# Mutating a minibinder against a Priestia DUF2247 family protein

The target is a DUF2247 family protein from Priestia.

Target sequence: MDLAENYINQSLRRLKQSNLSCDWKTMYVGYKLHIIKEAEVTQYAVEFLATHPKCENASIIELTWGDRDMDYERVLKDIVQELYGGEPIESSSVWEYEKRKWRFSILCDLDAEHKHSPQTLLHRIAEVYADFSYPEEMERFIYYMPPKENTELLDSEEENIVRLIRFFHQFLQKEQRDLDHI

Starting binder sequence: SKQMSRRQFFFFILLAFLYEQVTEVMRGDPLYAEFEEKLQDLDDAIQAGDLDAARERKDELIDVLNRYVDRTGDEEFREMVENHDRLMTRFLNQ

This is the structural model for those sequences.
């Protein structure tokens, strides 16, 4: 196996490429949302130990073994409880913030991947919109939503695509400013 | 055995991470080619399940990195090397 080129999973790589802060709450929420899998949780645990030499947390060490039969959700919950006093509760402000970090990383990756195919990009953005439960802040650039302003009704199909991509990029710029970075 | 499979998986992840961190700092340094060679030797020993060889290859790998640290005085890099050495030693001795 080529050590230089193989990562186990792309979702954690995307988050790192976005320079977003990542801690055990981020991992817990990403796992619960099915964005990351067991192998990525194990990868994070190994890297965490390598950068935190005094850590002797038994749950974190257990994650490094990559046991397929391990209850990863329970172990992650224990870690977050031990380190932060409680896990993010669904719909809480912490949960929603960590969810925004994952959403942002996915959208940034889509932007880079489809930079030469705006129609495909807009379609993929609409899938993320649905996957993340239709957040109001994304509505402005969803291709199947009616235009908000009357002057936009006059746009050609091509002009409409350009406008929606412009709004999407403005959204990403705002998220970039609002989210914690390393 | 489960223990050997777990050890191989752990080291695959850890060595990939180490490679990434060292490349960021040492690319272009004369010691980088030697580092790459020793990293591959350690990986080979781990894949073969030869723990005595793996311990020796780990010491040789760490020596290359320490020579870089001693020459440059890069304390942040020294700390990273020490952290990896401690972790590898722990998991080789289980």

Every structure and binding outcome here is a computed prediction, with no experimental measurement behind it.

Design 1. His84Phe replaces a histidine in the binder's fourth helix that only grazes target Ala50. Does this variant lose or gain predicted affinity relative to the starting binder, our first reference? Prediction: It loses affinity. Phe84 finds no lasting partner on the target. Elsewhere, binder Ala16 comes to rest against target Tyr7, while binder Phe9 and Asp43 lose touch with target Gly66 and Leu3, respectively. A larger, greasier ring at the edge of the interface may nudge its neighbors without burying anything useful. The starting binder remains the reference.

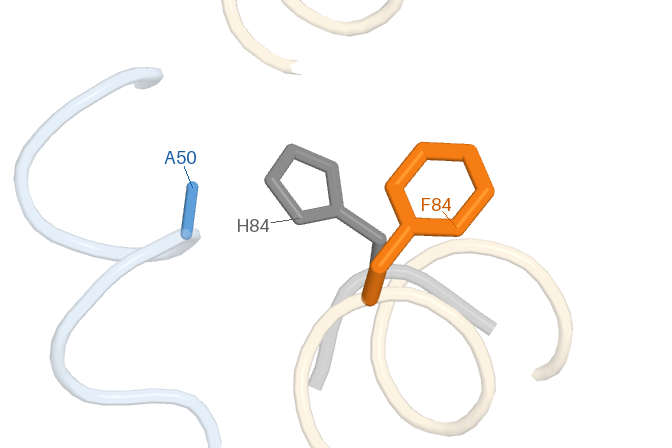
His84Phe beside target Ala50, with the old side chain in gray, the new one in orange and the target in blue. These views use one predicted model apiece and draw its polar contacts as dashes; the discussion ignores those that don't recur across predictions.

Design 2. Ala16Pro and Phe17Tyr change neighbors in the binder's first helix. Ala16 just brushes target Leu3, and Phe17 lies against target Glu47, Ala50 and Thr51. Does the pair do anything to modelled binding? Prediction: Yes, it weakens it greatly. No bound arrangement can be placed with confidence, so there are no new contacts to interpret. Proline is the natural suspect, since it lacks the backbone hydrogen that a helix uses for bonding, but this design cannot separate the mutations. Neither is kept.

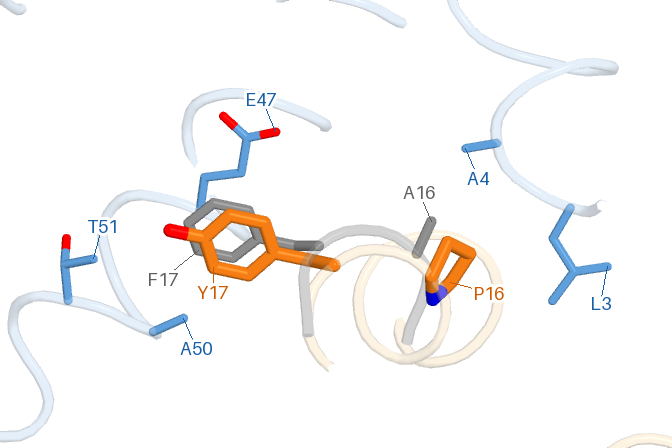
Ala16Pro and Phe17Tyr with target Leu3, Ala4, Glu47, Ala50 and Thr51.

Design 3. Arg86Glu reverses a charge in the binder's fourth helix, where the arginine hardly reaches target Pro53. What is the expected affinity change? Prediction: A large increase. Glu86 settles against Pro53 and forms a salt bridge with target Lys54. One helical turn away, binder Arg90 now hydrogen bonds to the backbone of target Pro53 and Cys55, while binder Tyr19 and Leu39 let go of target Ala4 and Leu3. Replacing repulsion from Lys54 with attraction probably draws the helix toward this target loop. This design becomes the reference.

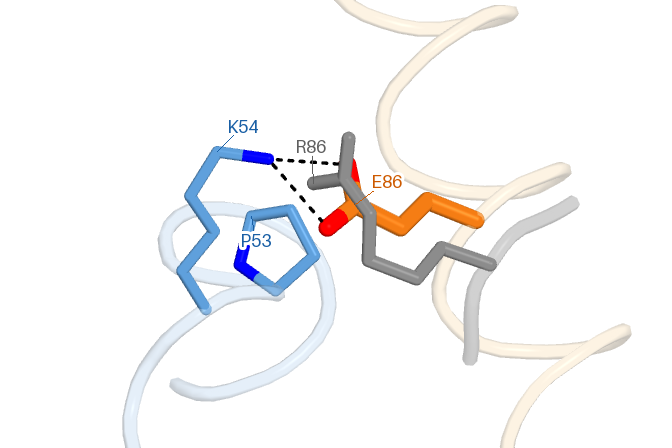
Arg86Glu beside target Pro53 and Lys54.

Design 4. Phe17Asn removes the binder ring that, in the new reference, covers Glu47 and Ala50 on a target helix. Is predicted affinity lost or gained? Prediction: A great deal is lost. Asn17 makes only glancing contact with those residues. Asparagine is short and polar, and likely offers too little nonpolar surface to cover the alanine's methyl group and the glutamate's carbon stem. Phe17 stays.

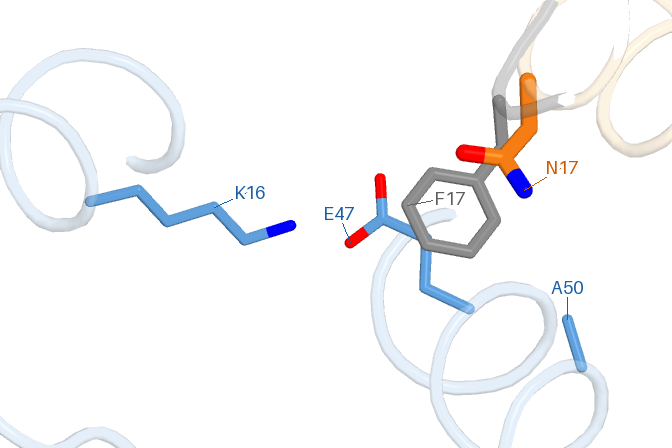
Phe17Asn with target Lys16, Glu47 and Ala50.

Design 5. Arg90Lys keeps the positive charge on the binder residue that hydrogen bonds to the backbone of target Pro53 and Cys55. Does it affect modelled binding at all? Prediction: Yes, it weakens it. Lys90 merely skims Cys55, the hydrogen bonds are gone, and binder Phe12 parts from target Tyr7. Charge alone appears insufficient here: arginine's broad, flat tip can span separate backbone carbonyls more readily than lysine's compact amine. The reference keeps Arg90.

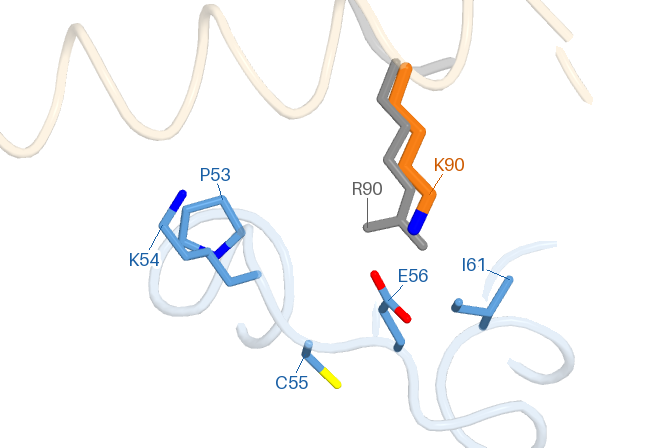
Arg90Lys with target Pro53, Lys54, Cys55, Glu56 and Ile61.

Design 6. Phe12Asn puts a small polar residue in the binder's first helix, in place of a ring that leans on target Leu3 and Tyr7. What change in affinity is expected? Prediction: An increase. Asn12 has no persistent contact with the target. Binder Phe9, however, leaves target Tyr7 and meets Trp65, and binder Leu87 picks up target Pro53. The benefit therefore seems indirect: releasing the target's N-terminal region may let the binder sit better on the main site. Phe12Asn joins Arg86Glu in the reference.

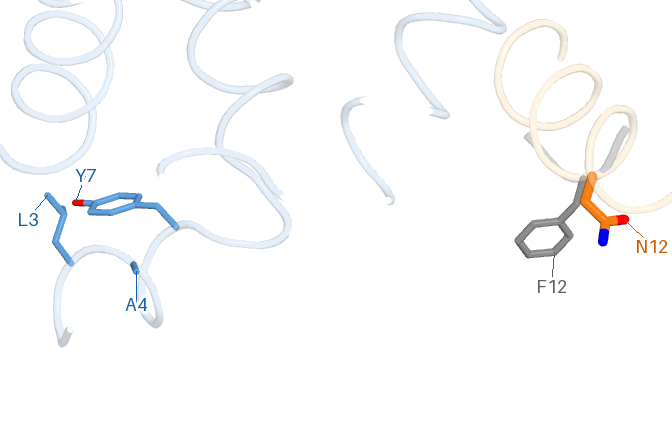
Phe12Asn with target Leu3, Ala4 and Tyr7.

Design 7. Leu14Phe enlarges a side chain in the binder's first helix that rests on target Val46. Would you expect this variant to lose or gain affinity? Prediction: It loses heavily. Phe14 touches both Val46 and Ala50 of the target, but binder Phe10 separates from target Thr64, and binder Ile13 from target Gln43. The rigid ring may act as a wedge, reaching farther itself while lifting its neighbors away. The mutation is dropped.

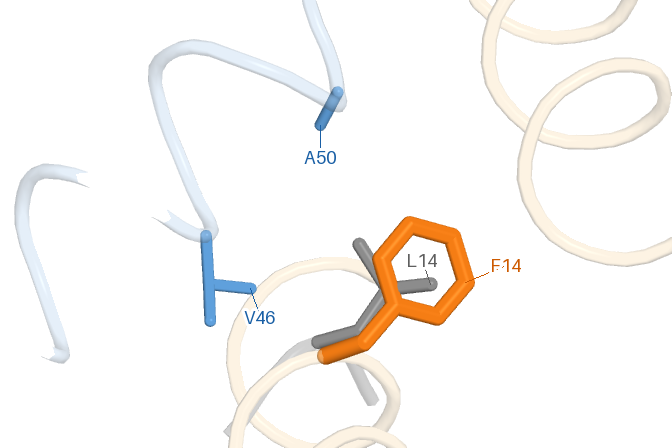
Leu14Phe beside target Val46 and Ala50.

Design 8. Phe9Asn and Phe17Glu exchange two rings in the binder's first helix for polar groups. Phe9 contacts target Thr42, Trp65 and Gly66, and Phe17 covers target Glu47 and Ala50. Do they do anything to predicted binding? Prediction: Not really, the pair is about neutral. Asn9 hydrogen bonds to the backbone of target Thr64 and Trp65. Glu17, longer than asparagine, still lies against Glu47 but gives up Ala50. A gain at one position could be offsetting a loss at the other, or both effects could be small. The reference is unchanged.

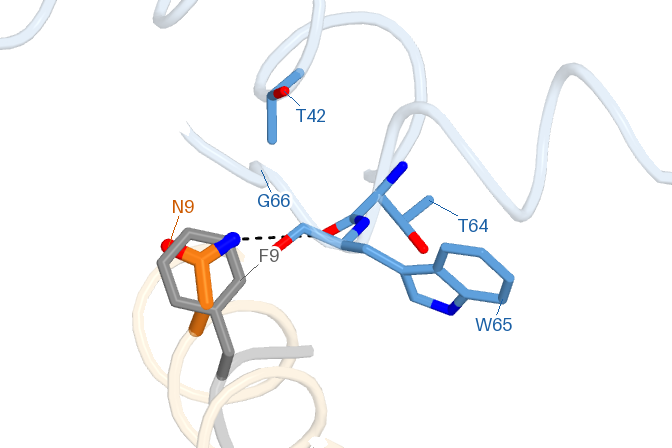
Phe9Asn with target Thr42, Thr64, Trp65 and Gly66.

Design 9. Ile13Leu moves a branch point in a binder side chain that touches target Gln43 and Val46, while Phe17Tyr adds a hydroxyl to the ring over target Glu47 and Ala50. What is the expected affinity change? Prediction: None to speak of. Leu13 holds Val46 but not Gln43, Tyr17 keeps the ring's partners, and binder Phe91 slips off target Leu49. Similar size and hydrophobicity probably preserve the packing that matters most. Neither mutation is carried forward.

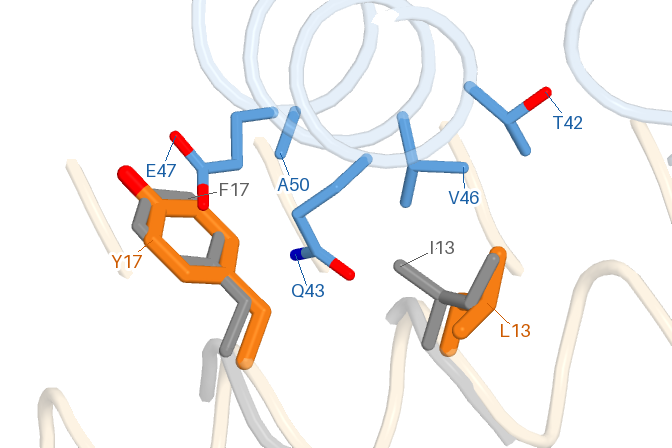
Ile13Leu and Phe17Tyr with target Thr42, Gln43, Val46, Glu47 and Ala50.

Design 10. Phe17Tyr now comes alone, at the same binder position over target Glu47 and Ala50. Does predicted affinity fall or rise relative to the reference? Prediction: Neither, it stays about level. Tyr17 covers the same residues, and its hydroxyl seems to add little. This suggests that Ile13Leu is also nearly neutral in design 9, and it adds to the case against proline in design 2, although the reference there is different. Phe17 is retained.

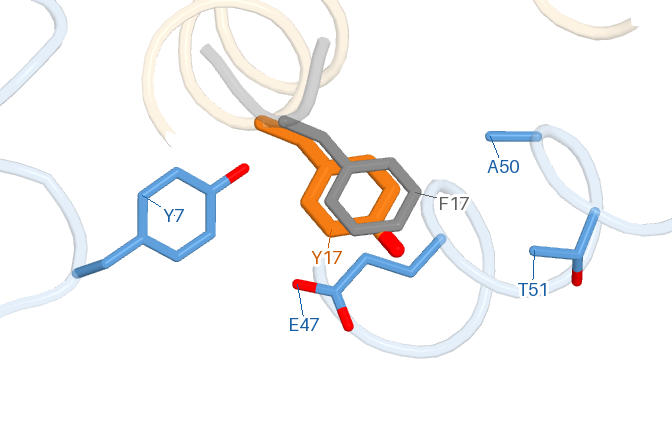
Phe17Tyr with target Tyr7, Glu47, Ala50 and Thr51.

Design 11. Ile13Leu is paired with Arg90Leu. In the reference, binder Ile13 sits against target Gln43 and Val46, and binder Arg90 bonds to the backbone of target Pro53 and Cys55. Does the combination alter modelled binding? Prediction: Yes, it weakens it sharply. Leu13 contacts target Thr42 and Val46, and binder Phe17 adds target Thr51, but Leu90 has no stable partner. Binder Glu86 and Leu87 both leave Pro53, and the salt bridge to target Lys54 breaks. Since Ile13Leu is tolerated in design 9, the likelier cause is Leu90, whose side chain cannot hydrogen bond to the loop. Both mutations are discarded.

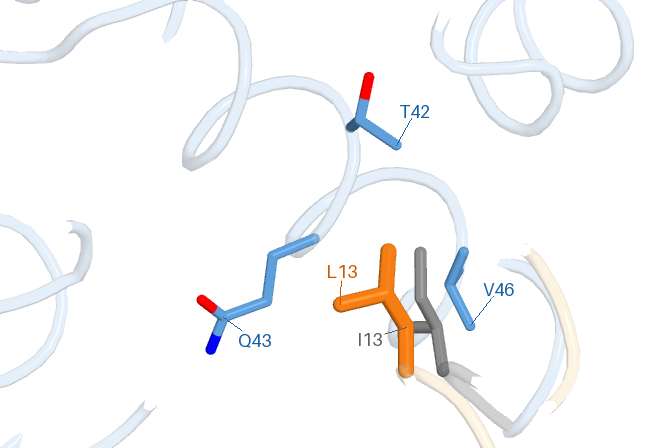
Ile13Leu with target Thr42, Gln43 and Val46.

Design 12. Arg6Met removes a charge early in the binder's first helix, where the arginine lies along target Trp65 and forms a salt bridge with target Asp67. How is affinity expected to change? Prediction: It decreases. Met6 preserves the contact with Trp65 but cannot pair with Asp67. Methionine is a fair mimic of arginine's long stem, so the missing charge probably accounts for the loss. Arg6 stays.

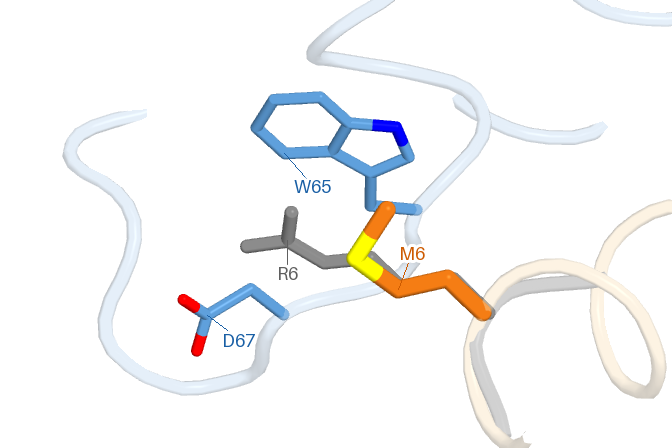
Arg6Met beside target Trp65 and Asp67.

Design 13. Glu86Lys swaps the charge of the binder residue that rests on target Pro53 and pairs with target Lys54. Does the variant lose or gain predicted affinity? Prediction: It loses by a wide margin. Lys86 makes no sustained target contact, and Pro53 loses both its packing with binder Leu87 and its hydrogen bond from binder Arg90. New contacts from binder Phe17 to target Thr51 and binder Phe91 to target Trp65 do not compensate. Both lysine and arginine fare much worse here than glutamate, which fits repulsion by Lys54. The reference keeps Glu86.

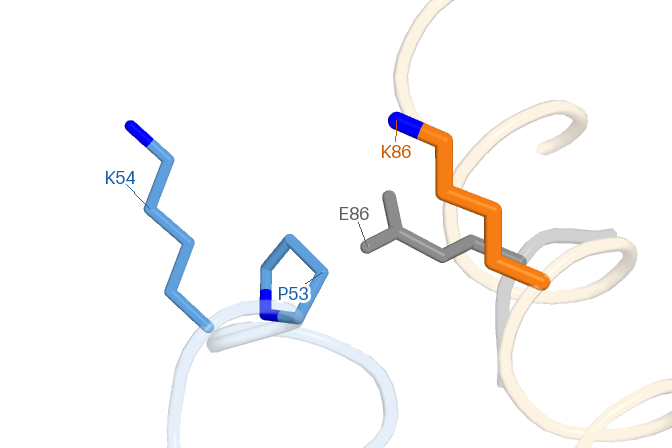
Glu86Lys beside target Pro53 and Lys54.

Design 14. Leu87Tyr introduces an aromatic ring in the binder's fourth helix, where leucine nestles among target Leu49, Ala50 and Pro53. Does it make any difference to computed binding? Prediction: Yes, it weakens it severely. Tyr87 keeps Leu49 and Ala50 but misses Pro53, and binder Phe91 comes away from Leu49. Binder Leu15 and Phe17 newly reach target Leu3 and Thr51, respectively. Tyrosine may be too long and flat for this niche, shifting the packing around it. Leu87 remains.

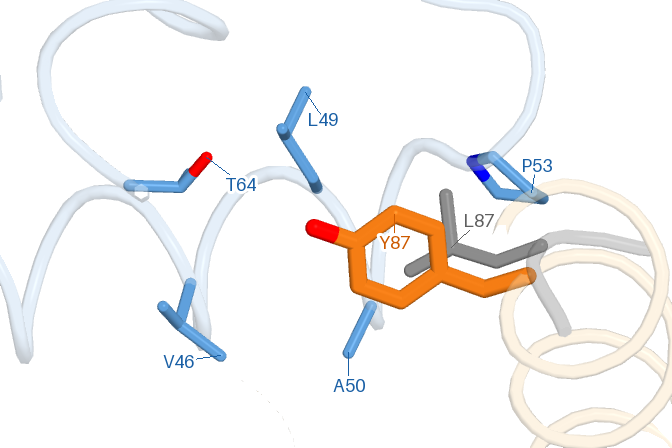
Leu87Tyr with target Val46, Leu49, Ala50, Pro53 and Thr64.

Design 15. Leu87Lys places a flexible, charged side chain at that same binder position among target Leu49, Ala50 and Pro53. What is the expected effect on affinity? Prediction: A large decrease. The binder is modelled in a different placement, with Lys87 touching target Met145 and forming a salt bridge with target Glu139. The original nonpolar niche probably cannot accommodate a charge, and the new salt bridge is best read as a sign of displacement. The reference stands.

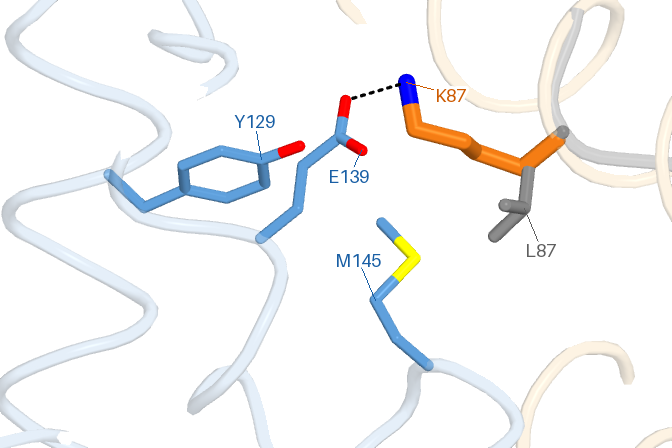
Leu87Lys with target Tyr129, Glu139 and Met145, the old binder superimposed on the new placement.

Design 16. Phe9Asn is combined with Gln94Met. Binder Phe9 lies against target Thr42, Trp65 and Gly66, while Gln94, in the binder's C-terminal tail, has no regular partner. Is affinity expected to be lost or gained? Prediction: It is gained. Asn9 again hydrogen bonds to the backbone of target Thr64 and Trp65. Binder Met94 and Phe91 both close in on Trp65, although binder Leu87 loses target Pro53. Polar bonds to the backbone and nonpolar cover for the tryptophan ring plausibly complement each other, but neither mutation is tested alone, so the credit belongs to the pair. Both enter the reference.

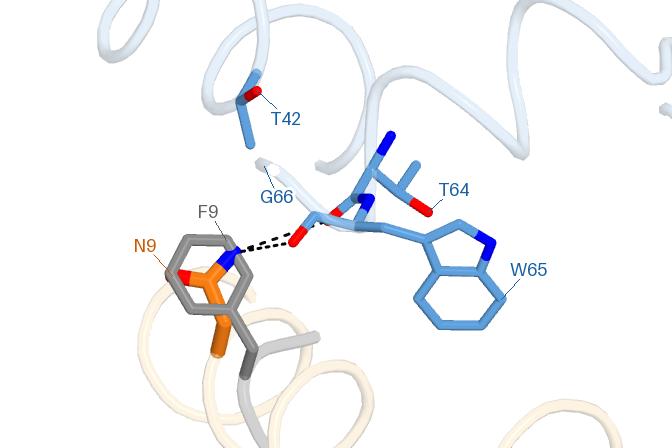
Phe9Asn with target Thr42, Thr64, Trp65 and Gly66.

Design 17. Phe17Ile replaces the binder ring over target Glu47 and Ala50, and Met94Trp enlarges the binder residue resting on target Trp65. Do they change predicted binding at all? Prediction: Not appreciably. Ile17 contacts target Val46 and Glu47, and Trp94 touches target Ile61 and Trp65. Binder Ala16 reaches target Leu3, and binder Leu39 and Gln40 reach target Met1, but binder Asn9 loses its bond to target Thr64. The pair seems to trade one adequate hydrophobic fit for another, so a wider footprint need not mean a better design. Neither mutation is adopted.

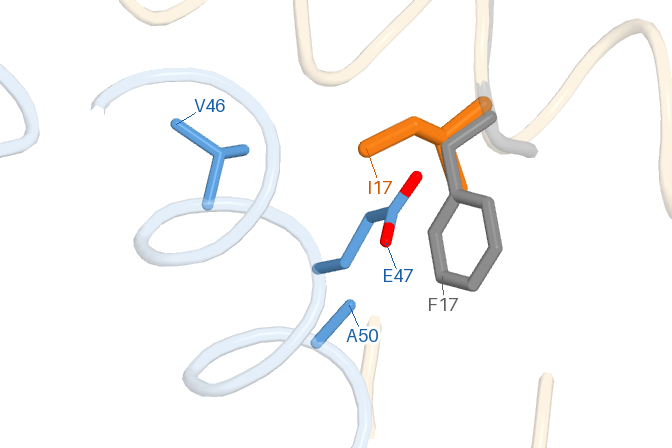
Phe17Ile with target Val46, Glu47 and Ala50.

The best design overall is design 16, which carries Phe9Asn, Phe12Asn, Arg86Glu and Gln94Met. It is predicted to bind far better than the starting binder, and its interface is modelled with confidence.

Final binder sequence: SKQMSRRQNFFNILLAFLYEQVTEVMRGDPLYAEFEEKLQDLDDAIQAGDLDAARERKDELIDVLNRYVDRTGDEEFREMVENHDELMTRFLNM

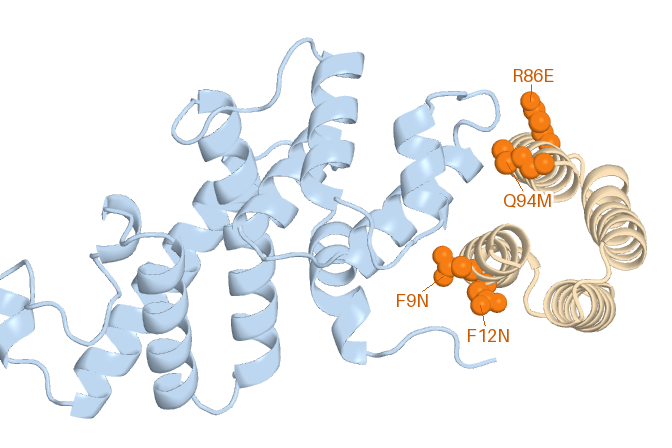
The whole final complex, with the target in pale blue, the binder in pale orange and the side chains that differ from the start as orange spheres.

The predictions favor a binder that lays a closely fitted hydrophobic surface over target Val46, Leu49 and Ala50, using binder Phe10, Ile13, Leu14, Phe17, Leu87 and Phe91. Leucine is preferred at binder positions 14 and 87, while position 13 appears to accept isoleucine or leucine. Position 17 needs enough side chain to pack against the target helix. Phenylalanine and tyrosine serve about equally, and isoleucine and glutamate are each tolerated alongside another mutation but untested alone.

Around that center, the predictions favor specific polar partners for the target's loops. On one side, binder Glu86 pairs with target Lys54, and binder Arg90 bonds to the backbone nearby. On the other, binder Arg6 pairs with target Asp67, while binder Asn9 and Met94, favored as a pair, engage the backbone and ring of target Trp65. At binder position 12, a small polar asparagine does better than a ring reaching toward the target's N-terminal region.

The predictions argue against a positive charge at binder position 86, a charge or a large ring at 87, phenylalanine at 14 or 84, asparagine at 17, the loss of arginine at 6 or 90, and probably proline within the first helix.